A helical minibinder against the ribonuclease P protein

The target is the protein component of ribonuclease P, the enzyme that trims the 5′ ends of precursor transfer RNAs.

Target sequence: MAEAPHTLKFERLRKRPDFLLAAKAPALSRGAVFIQMRQRTDDDPTVRVGFTATKKIGGAVERNRAKRRLREAARLVLPLHARPSHDYVFIARGGTGTREWARLLDDVKTALISLAADLDRGGTKVSRRSNGALHDAAPSSQPDPTVSG

The binder has 94 residues in four helices. Starting sequence: MSELEKRLYNRLKGRNSQTQLNILRELSEYADLDEVPVIRNYLKEKIEYFKKEAKEYASDDEDDFGFYAHAEYQYEKYKEILKILEKREKKLKQ

Computed backbone of the complex, before any changes:
Amino acid sequence: MAEAPHTLKFERLRKRPDFLLAAKAPALSRGAVFIQMRQRTDDDPTVRVGFTATKKIGGAVERNRAKRRLREAARLVLPLHARPSHDYVFIARGGTGTREWARLLDDVKTALISLAADLDRGGTKVSRRSNGALHDAAPSSQPDPTVSG
Amino acid sequence: MSELEKRLYNRLKGRNSQTQLNILRELSEYADLDEVPVIRNYLKEKIEYFKKEAKEYASDDEDDFGFYAHAEYQYEKYKEILKILEKREKKLKQ
């Protein structure tokens, strides 16, 4: 029994509507990388991967270099961490083009692991709160009748 | 930085963008009066940040489209949450 039977198929995400959908998905940054991770609802196990850059990097030459570096880092790291039926968008940030290579690989890895872990850990804790979590005191505080104004 | 500001930051720190919106939505819906200004200030800072990012990157450069779309989405969501907080504030002041 080999653990390799789940070889994922990867495609490029290229279409504007798909980037719009990923823009609404959970996102996280680490170091020189910003990642969006969108779970699809189709039955296609293919992983789709998109790359963009921000203008904060510089001109077109600098942005293209940063995207090329991200594509190569993702090519090496994403197969180890990708989930089927997901779209991943990597956004190059300031420093992506000049970040030391081993550090850039670690940024990609850390961002992928952290985002997945945070999603799995999740959102159910927040949905039941009635008073918010900012106070140390018991949540029995109510508006003072003298506050009506 | 006030104690409530520190607590807000600590609740949001390290969480993904969607979870941060969910936390802020819940905090806004159930805020106490002394929490309202802290949450409002944070929301207004984020609204202004994403409004500026969306406008700055809404150029003809297709390479920026992904972050532009994210910024536009975040801007709209933070505005929605601010409305939730404002509705809560009115209720508390009745």
């Amino acid at each position: 029994m080999a653990e390799a039977p789940h070889t994922l198929k990867f495609e490029r995400l290229r279409k504007r509507p798909d980037f719009l959908l990923a823009a609404k998905a959970p996102a996280l940054s680490r170091g020189a990388v910003f990642i969006q991770m969108r779970q699809r609802t189709d039955d296609d196990p293919t992983v789709r991967v998109g790359f963009t850059a921000t203008k904060k990097i510089g001109g077109a030459v600098e942005r293209n270099r940063a995207k090329r570096r991200l594509r190569e880092a993702a090519r090496l790291v994403l197969p180890l961490h990708a989930r089927p039926s997901h779209d991943y968008v990597f956004i190059a940030r300031g420093g992506t083009g000049t970040r030391e290579w081993a550090r850039l690989l670690d940024d990609v890895k850390t961002a992928l692991i952290s985002l997945a872990a945070d999603l799995d850990r999740g959102g159910t804790k927040v949905s039941r709160r009635s008073n918010g979590a900012l106070h140390d005191a018991a949540p029995s505080s109510q508006p003072d009748p003298t506050v009506s104004g | 930085m006030s104690e409530l500001e520190k607590r807000l930051y600590n609740r949001l720190k390290g969480r993904n963008s969607q979870t941060q919106l969910n936390i802020l939505r819940e905090l806004s819906e159930y805020a106490d009066l002394d929490e309202v200004p802290v949450i409002r200030n944070y929301l207004k800072e984020k609204i202004e940040y994403f409004k500026k990012e969306a406008k700055e990157y809404a150029s003809d450069d297709e390479d920026d489209f992904g972050f532009y779309a994210h910024a536009e989405y975040q801007y709209e969501k933070y505005k929605e949450i601010l409305k939730i907080l404002e509705k809560r504030e009115k209720k508390l002041k009745q």

The site on the target spans a basic region that includes Lys55, Lys56, Arg63 and Lys67, a nonpolar surface around Phe19 and Phe34, and a C-terminal stretch running from Asp118 past Leu134. All structures and binding outcomes here are predictions from computed models, not measurements. The starting design serves as the first lead.

The first trial is Glu26Arg + Leu33Met + Tyr73Arg. Binder Glu26 rests on target Val126 and binder Tyr73 on target Lys24, while binder Leu33 has no lasting contact. These substitutions are predicted to strongly disfavor binding, and the starting design is kept. No reliable bound arrangement emerges. Two added arginines may be repelled by this basic target, but there are no contacts to confirm it.

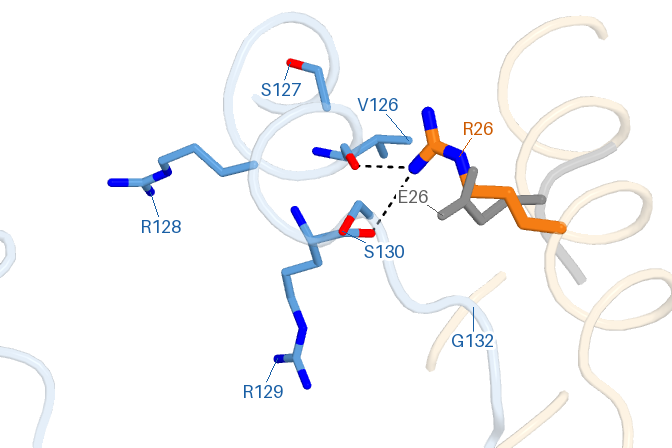
Glu26Arg near target Val126, Arg128 and Arg129, with the old side chain gray, the new one orange and target residues blue. Only one of the repeated predictions is pictured each time, with dashes for its possible hydrogen bonds; the description keeps to bonds found in a majority of the models.

The next trial is Asn16Ser + His70Tyr. Binder Asn16 touches target Pro26 and Leu115 and hydrogen-bonds to target Asp118; binder His70 lies against target Phe34. The variant is predicted to bind more avidly than the starting design and becomes the current lead. Ser16 keeps the bonds to Asp118, which binder Thr19 now also engages, and Tyr70 covers target Ala27 as well as Phe34. A compact hydroxyl beside the carboxylate and a larger ring on the nonpolar surface could each help.

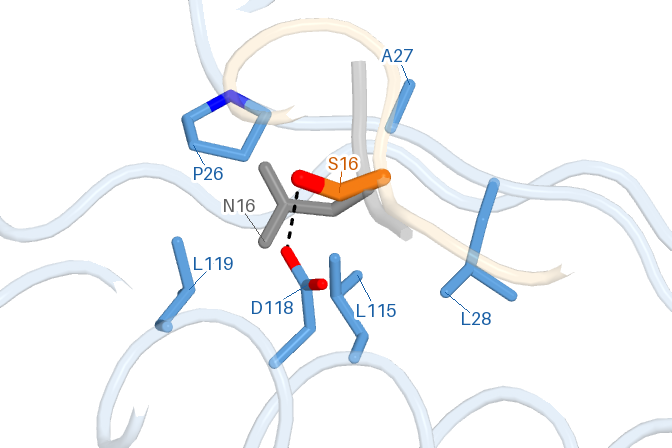
Asn16Ser beside target Pro26, Leu115 and Asp118.

Thr19His + Leu27Thr alters the binder's second helix, where Thr19 bonds to target Asp118 and Leu27 packs against target Leu134. The modelled interaction is weaker than that of the current lead. His19 retains the bond and also reaches target Gly123, while Thr27 still meets Leu134, although binder Leu4 no longer does. Thinner nonpolar cover of Leu134 may outweigh the added contacts.

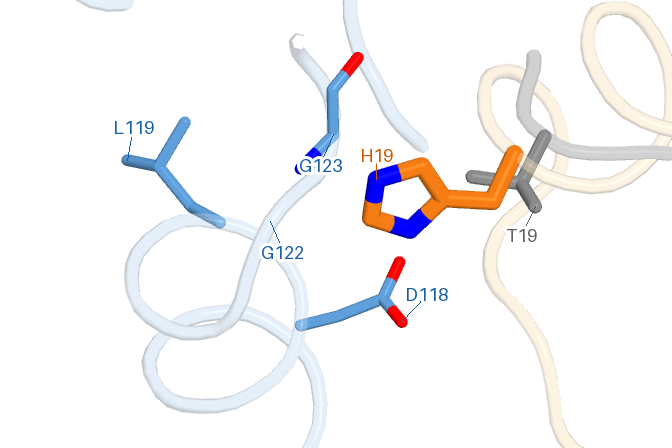
Thr19His near target Asp118 and Gly123.

In Ser16Thr + Asp63Glu + Gly66Ile, binder Ser16 starts out bonded to target Asp118. Binder Asp63 pairs with target Arg63 and Lys67 and shares a backbone bond with target Ala53, and binder Gly66 only grazes the surface. The predicted influence on binding is neutral, so the lead stands. Thr16 keeps the Asp118 bonds, Glu63 holds Lys67 but gives up Arg63, and Ile66 packs against target Phe19 and Thr52. Gains and losses may cancel.

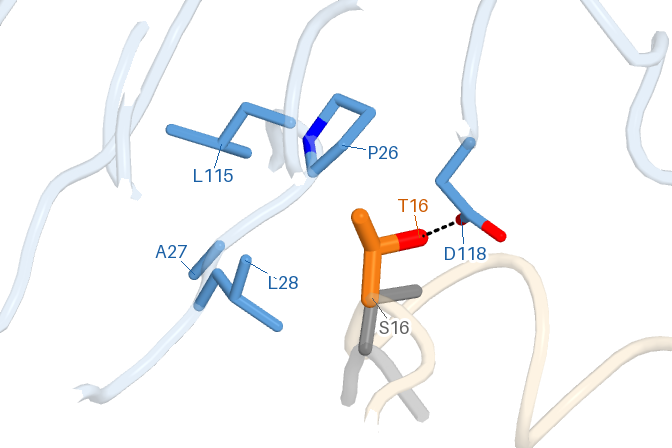
Ser16Thr with target Pro26, Leu115 and Asp118.

Asn10Ser + Thr19Ser replaces binder Asn10, which has no persistent contact, and Thr19, a hydrogen-bond partner of target Asp118. This variant is expected to bind about as well as the current lead and is not adopted. Ser10 stays clear of the target and Ser19 preserves the bond, suggesting that threonine's methyl group is dispensable.

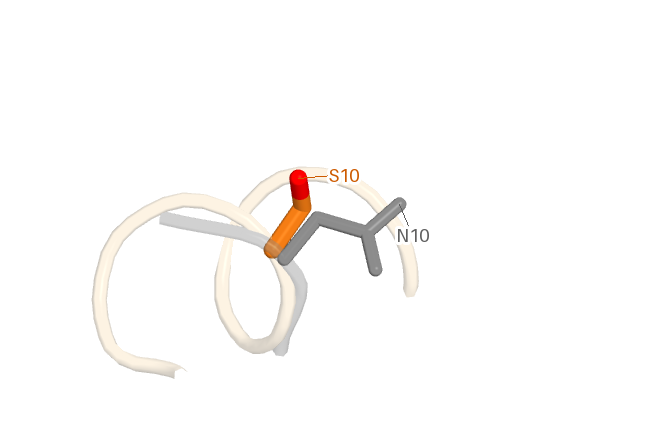
Asn10Ser, with no target residue near enough to be drawn.

Arg15Gln + Phe65Leu + Ala69Thr comes next. Binder Arg15 forms a salt bridge with target Asp118, close to target Arg121. Binder Phe65 lies on target Arg16, Phe19 and Leu20, and binder Ala69 brushes target Leu20 and Ala23. The predicted interaction is far weaker than the current lead's. Gln15 trades the bridge for a hydrogen bond to Arg121, Leu65 loses Phe19, and Thr69 presses on Leu20 and Ala23. Binder Asp63 also loses its backbone bond, and binder Asp64 its bridge to target Lys55. Lost charge pairs or crowding at position 69 could be responsible.

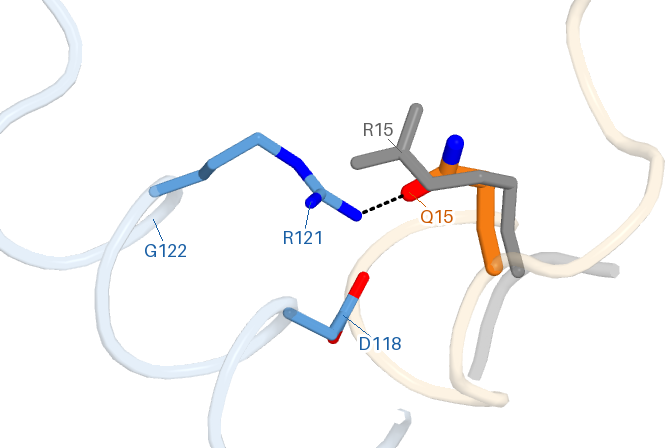
Arg15Gln near target Asp118 and Arg121.

Glu35Leu + Asp63Glu changes two binder acids: Glu35, which touches target Leu134 and bonds to its backbone, and Asp63, partner of target Arg63 and Lys67. The pair has a neutral influence on computed binding and is set aside. Leu35 packs against Leu134 without the bond, and Glu63 this time keeps Arg63 rather than Lys67. The basic patch appears to accept either length of acid.

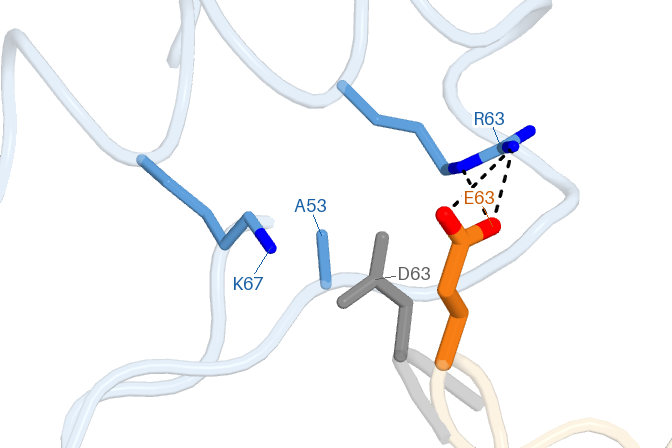
Asp63Glu with target Ala53, Arg63 and Lys67.

Glu53Asp + Tyr57Arg involves binder Glu53, which is salt-bridged to target Lys56, and binder Tyr57, which rests on target Thr54 and Lys56. The variant is predicted to bind less avidly than the current lead. Asp53 scarcely reaches the lysine and Arg57 finds no stable partner. The bridges from binder Glu56 and Asp64 to target Lys56 and Lys55 also disappear. Shortening an acid and putting a cation in place of a ring probably both suit these lysines poorly.

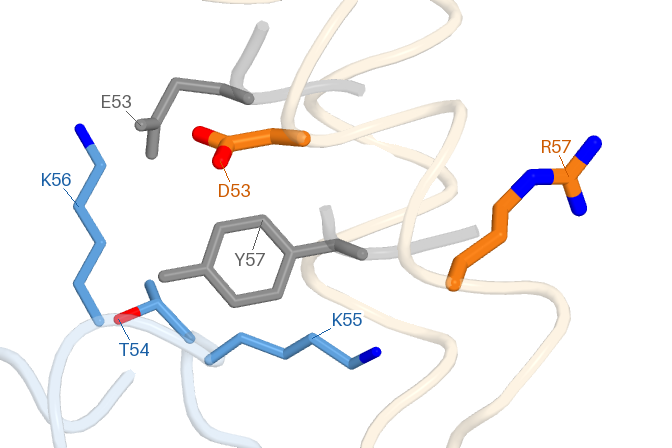
Tyr57Arg and Glu53Asp beside target Thr54, Lys55 and Lys56.

Ser16Thr + Glu35Asp revisits the binder residues that bond to target Asp118 and to the backbone of target Leu134, respectively. The modelled interaction matches that of the current lead, which is retained. Thr16 keeps its bonds and adds contact with target Pro26 and Leu115, while Asp35 bonds to the backbone of both Leu134 and target His135. Conserving the polar groups seems to conserve their roles.

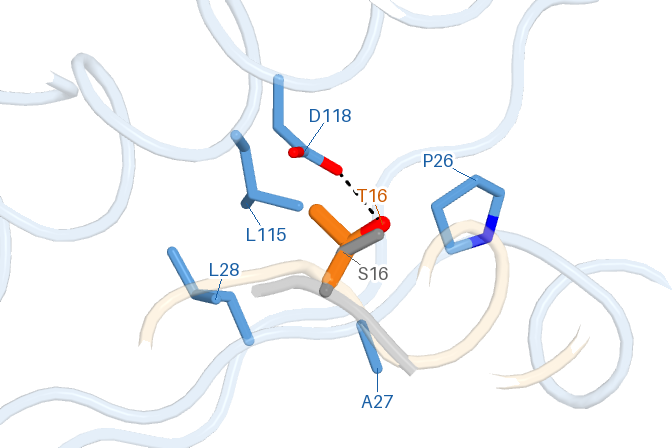
Ser16Thr among target Pro26, Ala27, Leu115 and Asp118.

In Arg7Glu + Leu27Arg + Tyr73Asn, the original binder Arg7 and Leu27 both pack against target Leu134, with Arg7 also bonding to its backbone, and Tyr73 touches target Lys24. The substitutions are predicted to disfavor binding and are dropped. Asn73 still meets Lys24, but Glu7 and Arg27 disengage, the binder shifts, and its Leu4 and Glu35 stop packing on Leu134. Breakup of the cluster around that leucine is a plausible cause.

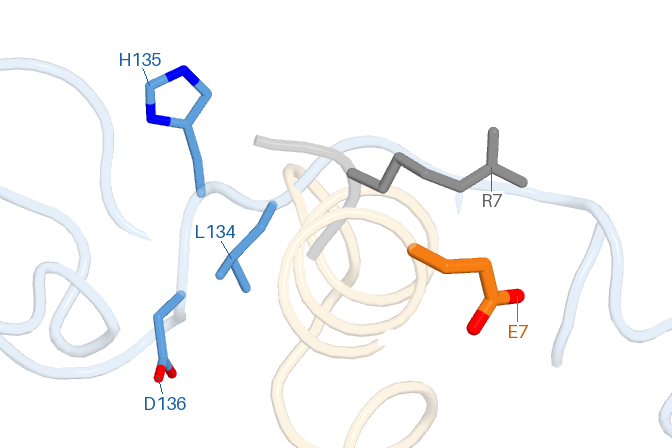
Arg7Glu near target Leu134, His135 and Asp136.

Ser16Lys + Glu53Asp replaces the binder serine bonded to target Asp118 and the glutamate paired with target Lys56. The variant is expected to bind far less avidly than the current lead, and modelling finds no dependable placement for it. Lysine could in principle pair with Asp118, but may be too long for a niche that accepts asparagine, serine and threonine. Asp53 may contribute too.

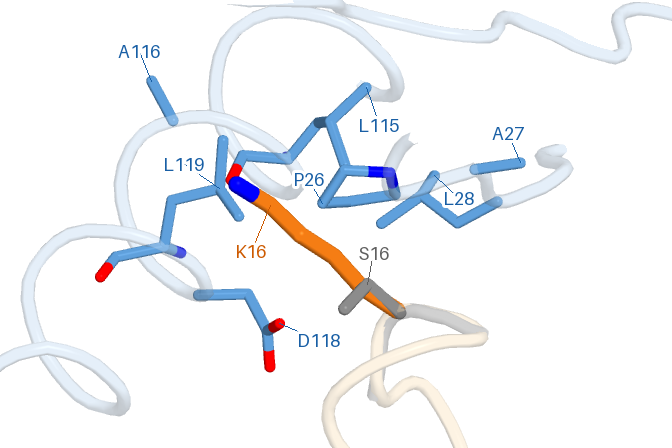
Ser16Lys, overlaid on the earlier design's pose, near target Pro26, Leu115 and Asp118.

Ile23Met + Phe65Val changes binder Ile23, which skims target Arg129, and Phe65, which covers target Arg16, Phe19 and Leu20. The computed interaction is on a par with the current lead's, and the lead stays. Met23 makes no regular contact. Val65 keeps Arg16 and Leu20 but loses Phe19, as Leu65 does, and binder Asp63 again loses its backbone bond. These losses alone therefore seem unlikely to explain the large decline of the variant containing Leu65.

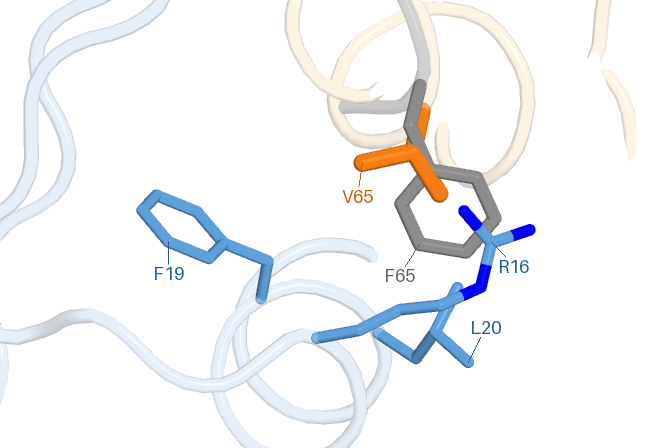
Phe65Val with target Arg16, Phe19 and Leu20.

In Arg11Ala + Ile23Val + Glu56Ala, binder Arg11 and Ile23 begin with only glancing contacts, while binder Glu56 pairs with target Lys56. The predicted effect on binding is neutral, leaving the lead unchanged. Neither alanine engages the target, and Val23 packs against target Thr124 and Val126. The Glu56 bridge appears expendable, perhaps because binder Glu53 serves the same lysine.

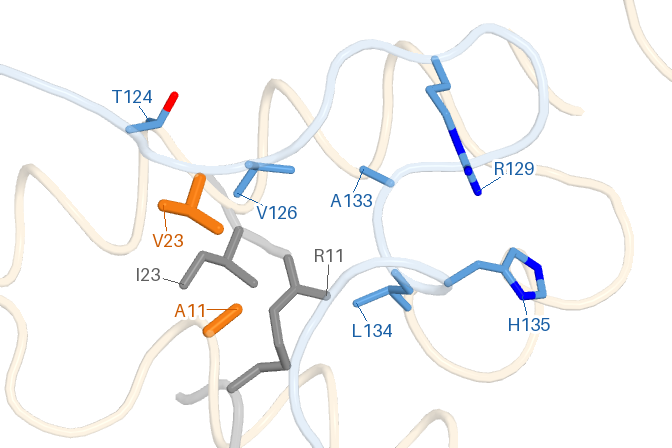
Arg11Ala and Ile23Val near target Thr124, Val126, Ala133 and Leu134.

Arg11Leu + Ala58Ser + Gly66Val alters three lightly engaged binder positions. Arg11 grazes target Ala133 and Leu134, Ala58 has no lasting contact, and Gly66 just reaches target Ala23, Gln36 and Ile91. The variant is predicted to bind more avidly than the current lead and replaces it. Leu11 packs against target Ala137, Val66 meets target Phe19 and Thr52, and Ser58 remains free. Binder Ser59 gains a backbone bond to target Arg16. Added nonpolar packing is a reasonable explanation, though Ile66 reaches the same partners without net gain, so valine cannot be credited alone.

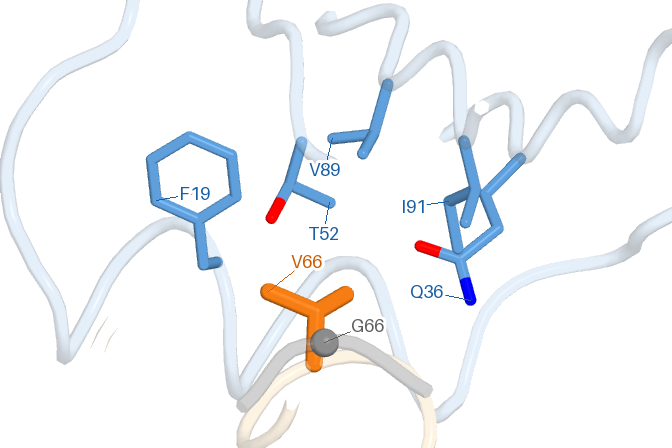
Gly66Val near target Phe19, Thr52 and Ile91.

Glu3Asn + Asp32Val removes two binder acids, which touch target Pro139 and Asn131, respectively. The modelled interaction is comparable to the current lead's, and neither substitution is kept. Asn3 largely withdraws from Pro139, while Val32 contacts Asn131 and target Gly132. Neither acid has a salt bridge to lose, which may explain the tolerance.

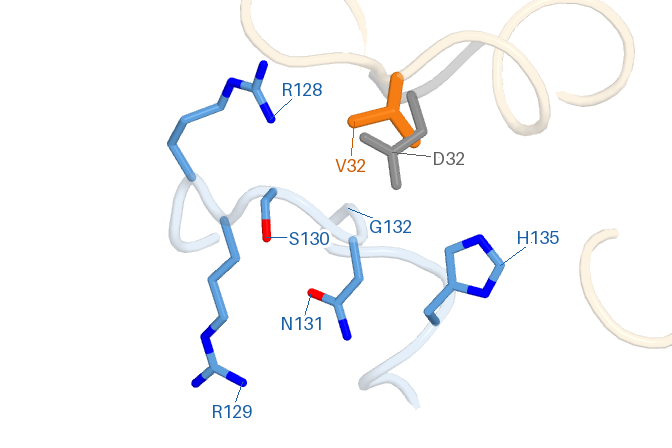
Asp32Val beside target Asn131 and Gly132.

The best design overall carries Asn16Ser + His70Tyr and Arg11Leu + Ala58Ser + Gly66Val. It is predicted to bind far better than the starting design, with a confidently modelled interface.

Final sequence: MSELEKRLYNLLKGRSSQTQLNILRELSEYADLDEVPVIRNYLKEKIEYFKKEAKEYSSDDEDDFVFYAYAEYQYEKYKEILKILEKREKKLKQ

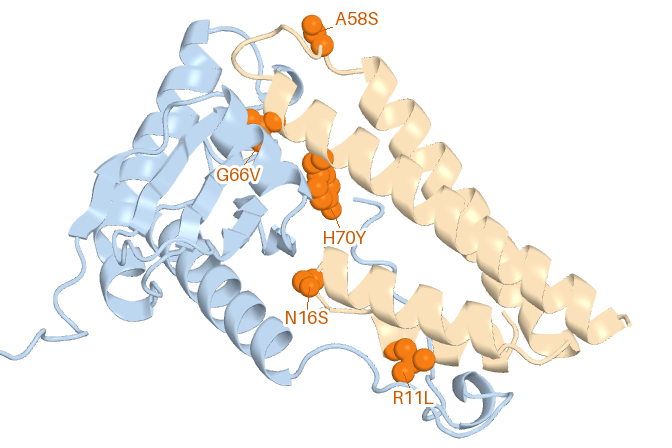
The final complex, with the target pale blue, the binder pale orange and side chains that differ from the start as orange spheres.

The predictions favor a binder that serves several regions of this target at once, although grouped substitutions leave individual contributions uncertain. At target Asp118, they favor binder Arg15 with small hydroxyl side chains, serine or threonine, at positions 16 and 19. Around target Leu134, they favor the cluster of binder Leu4, Arg7, Leu8 and Leu27, with Leu11 on nearby target Ala137. The nonpolar surface at target Phe19, Leu20 and Phe34 suits hydrophobic residues at binder positions 65 to 67 and tyrosine at 70. The basic region suits acids, with binder Glu53 and Tyr57 at target Lys56 and either aspartate or glutamate at binder position 63.

The changes to avoid, on these predictions, are a long side chain at binder position 16, a polar replacement for binder Leu27, loss of the binder's Arg7 or Arg15, shortening of its Glu53, and new positive charges facing the target's lysines and arginines.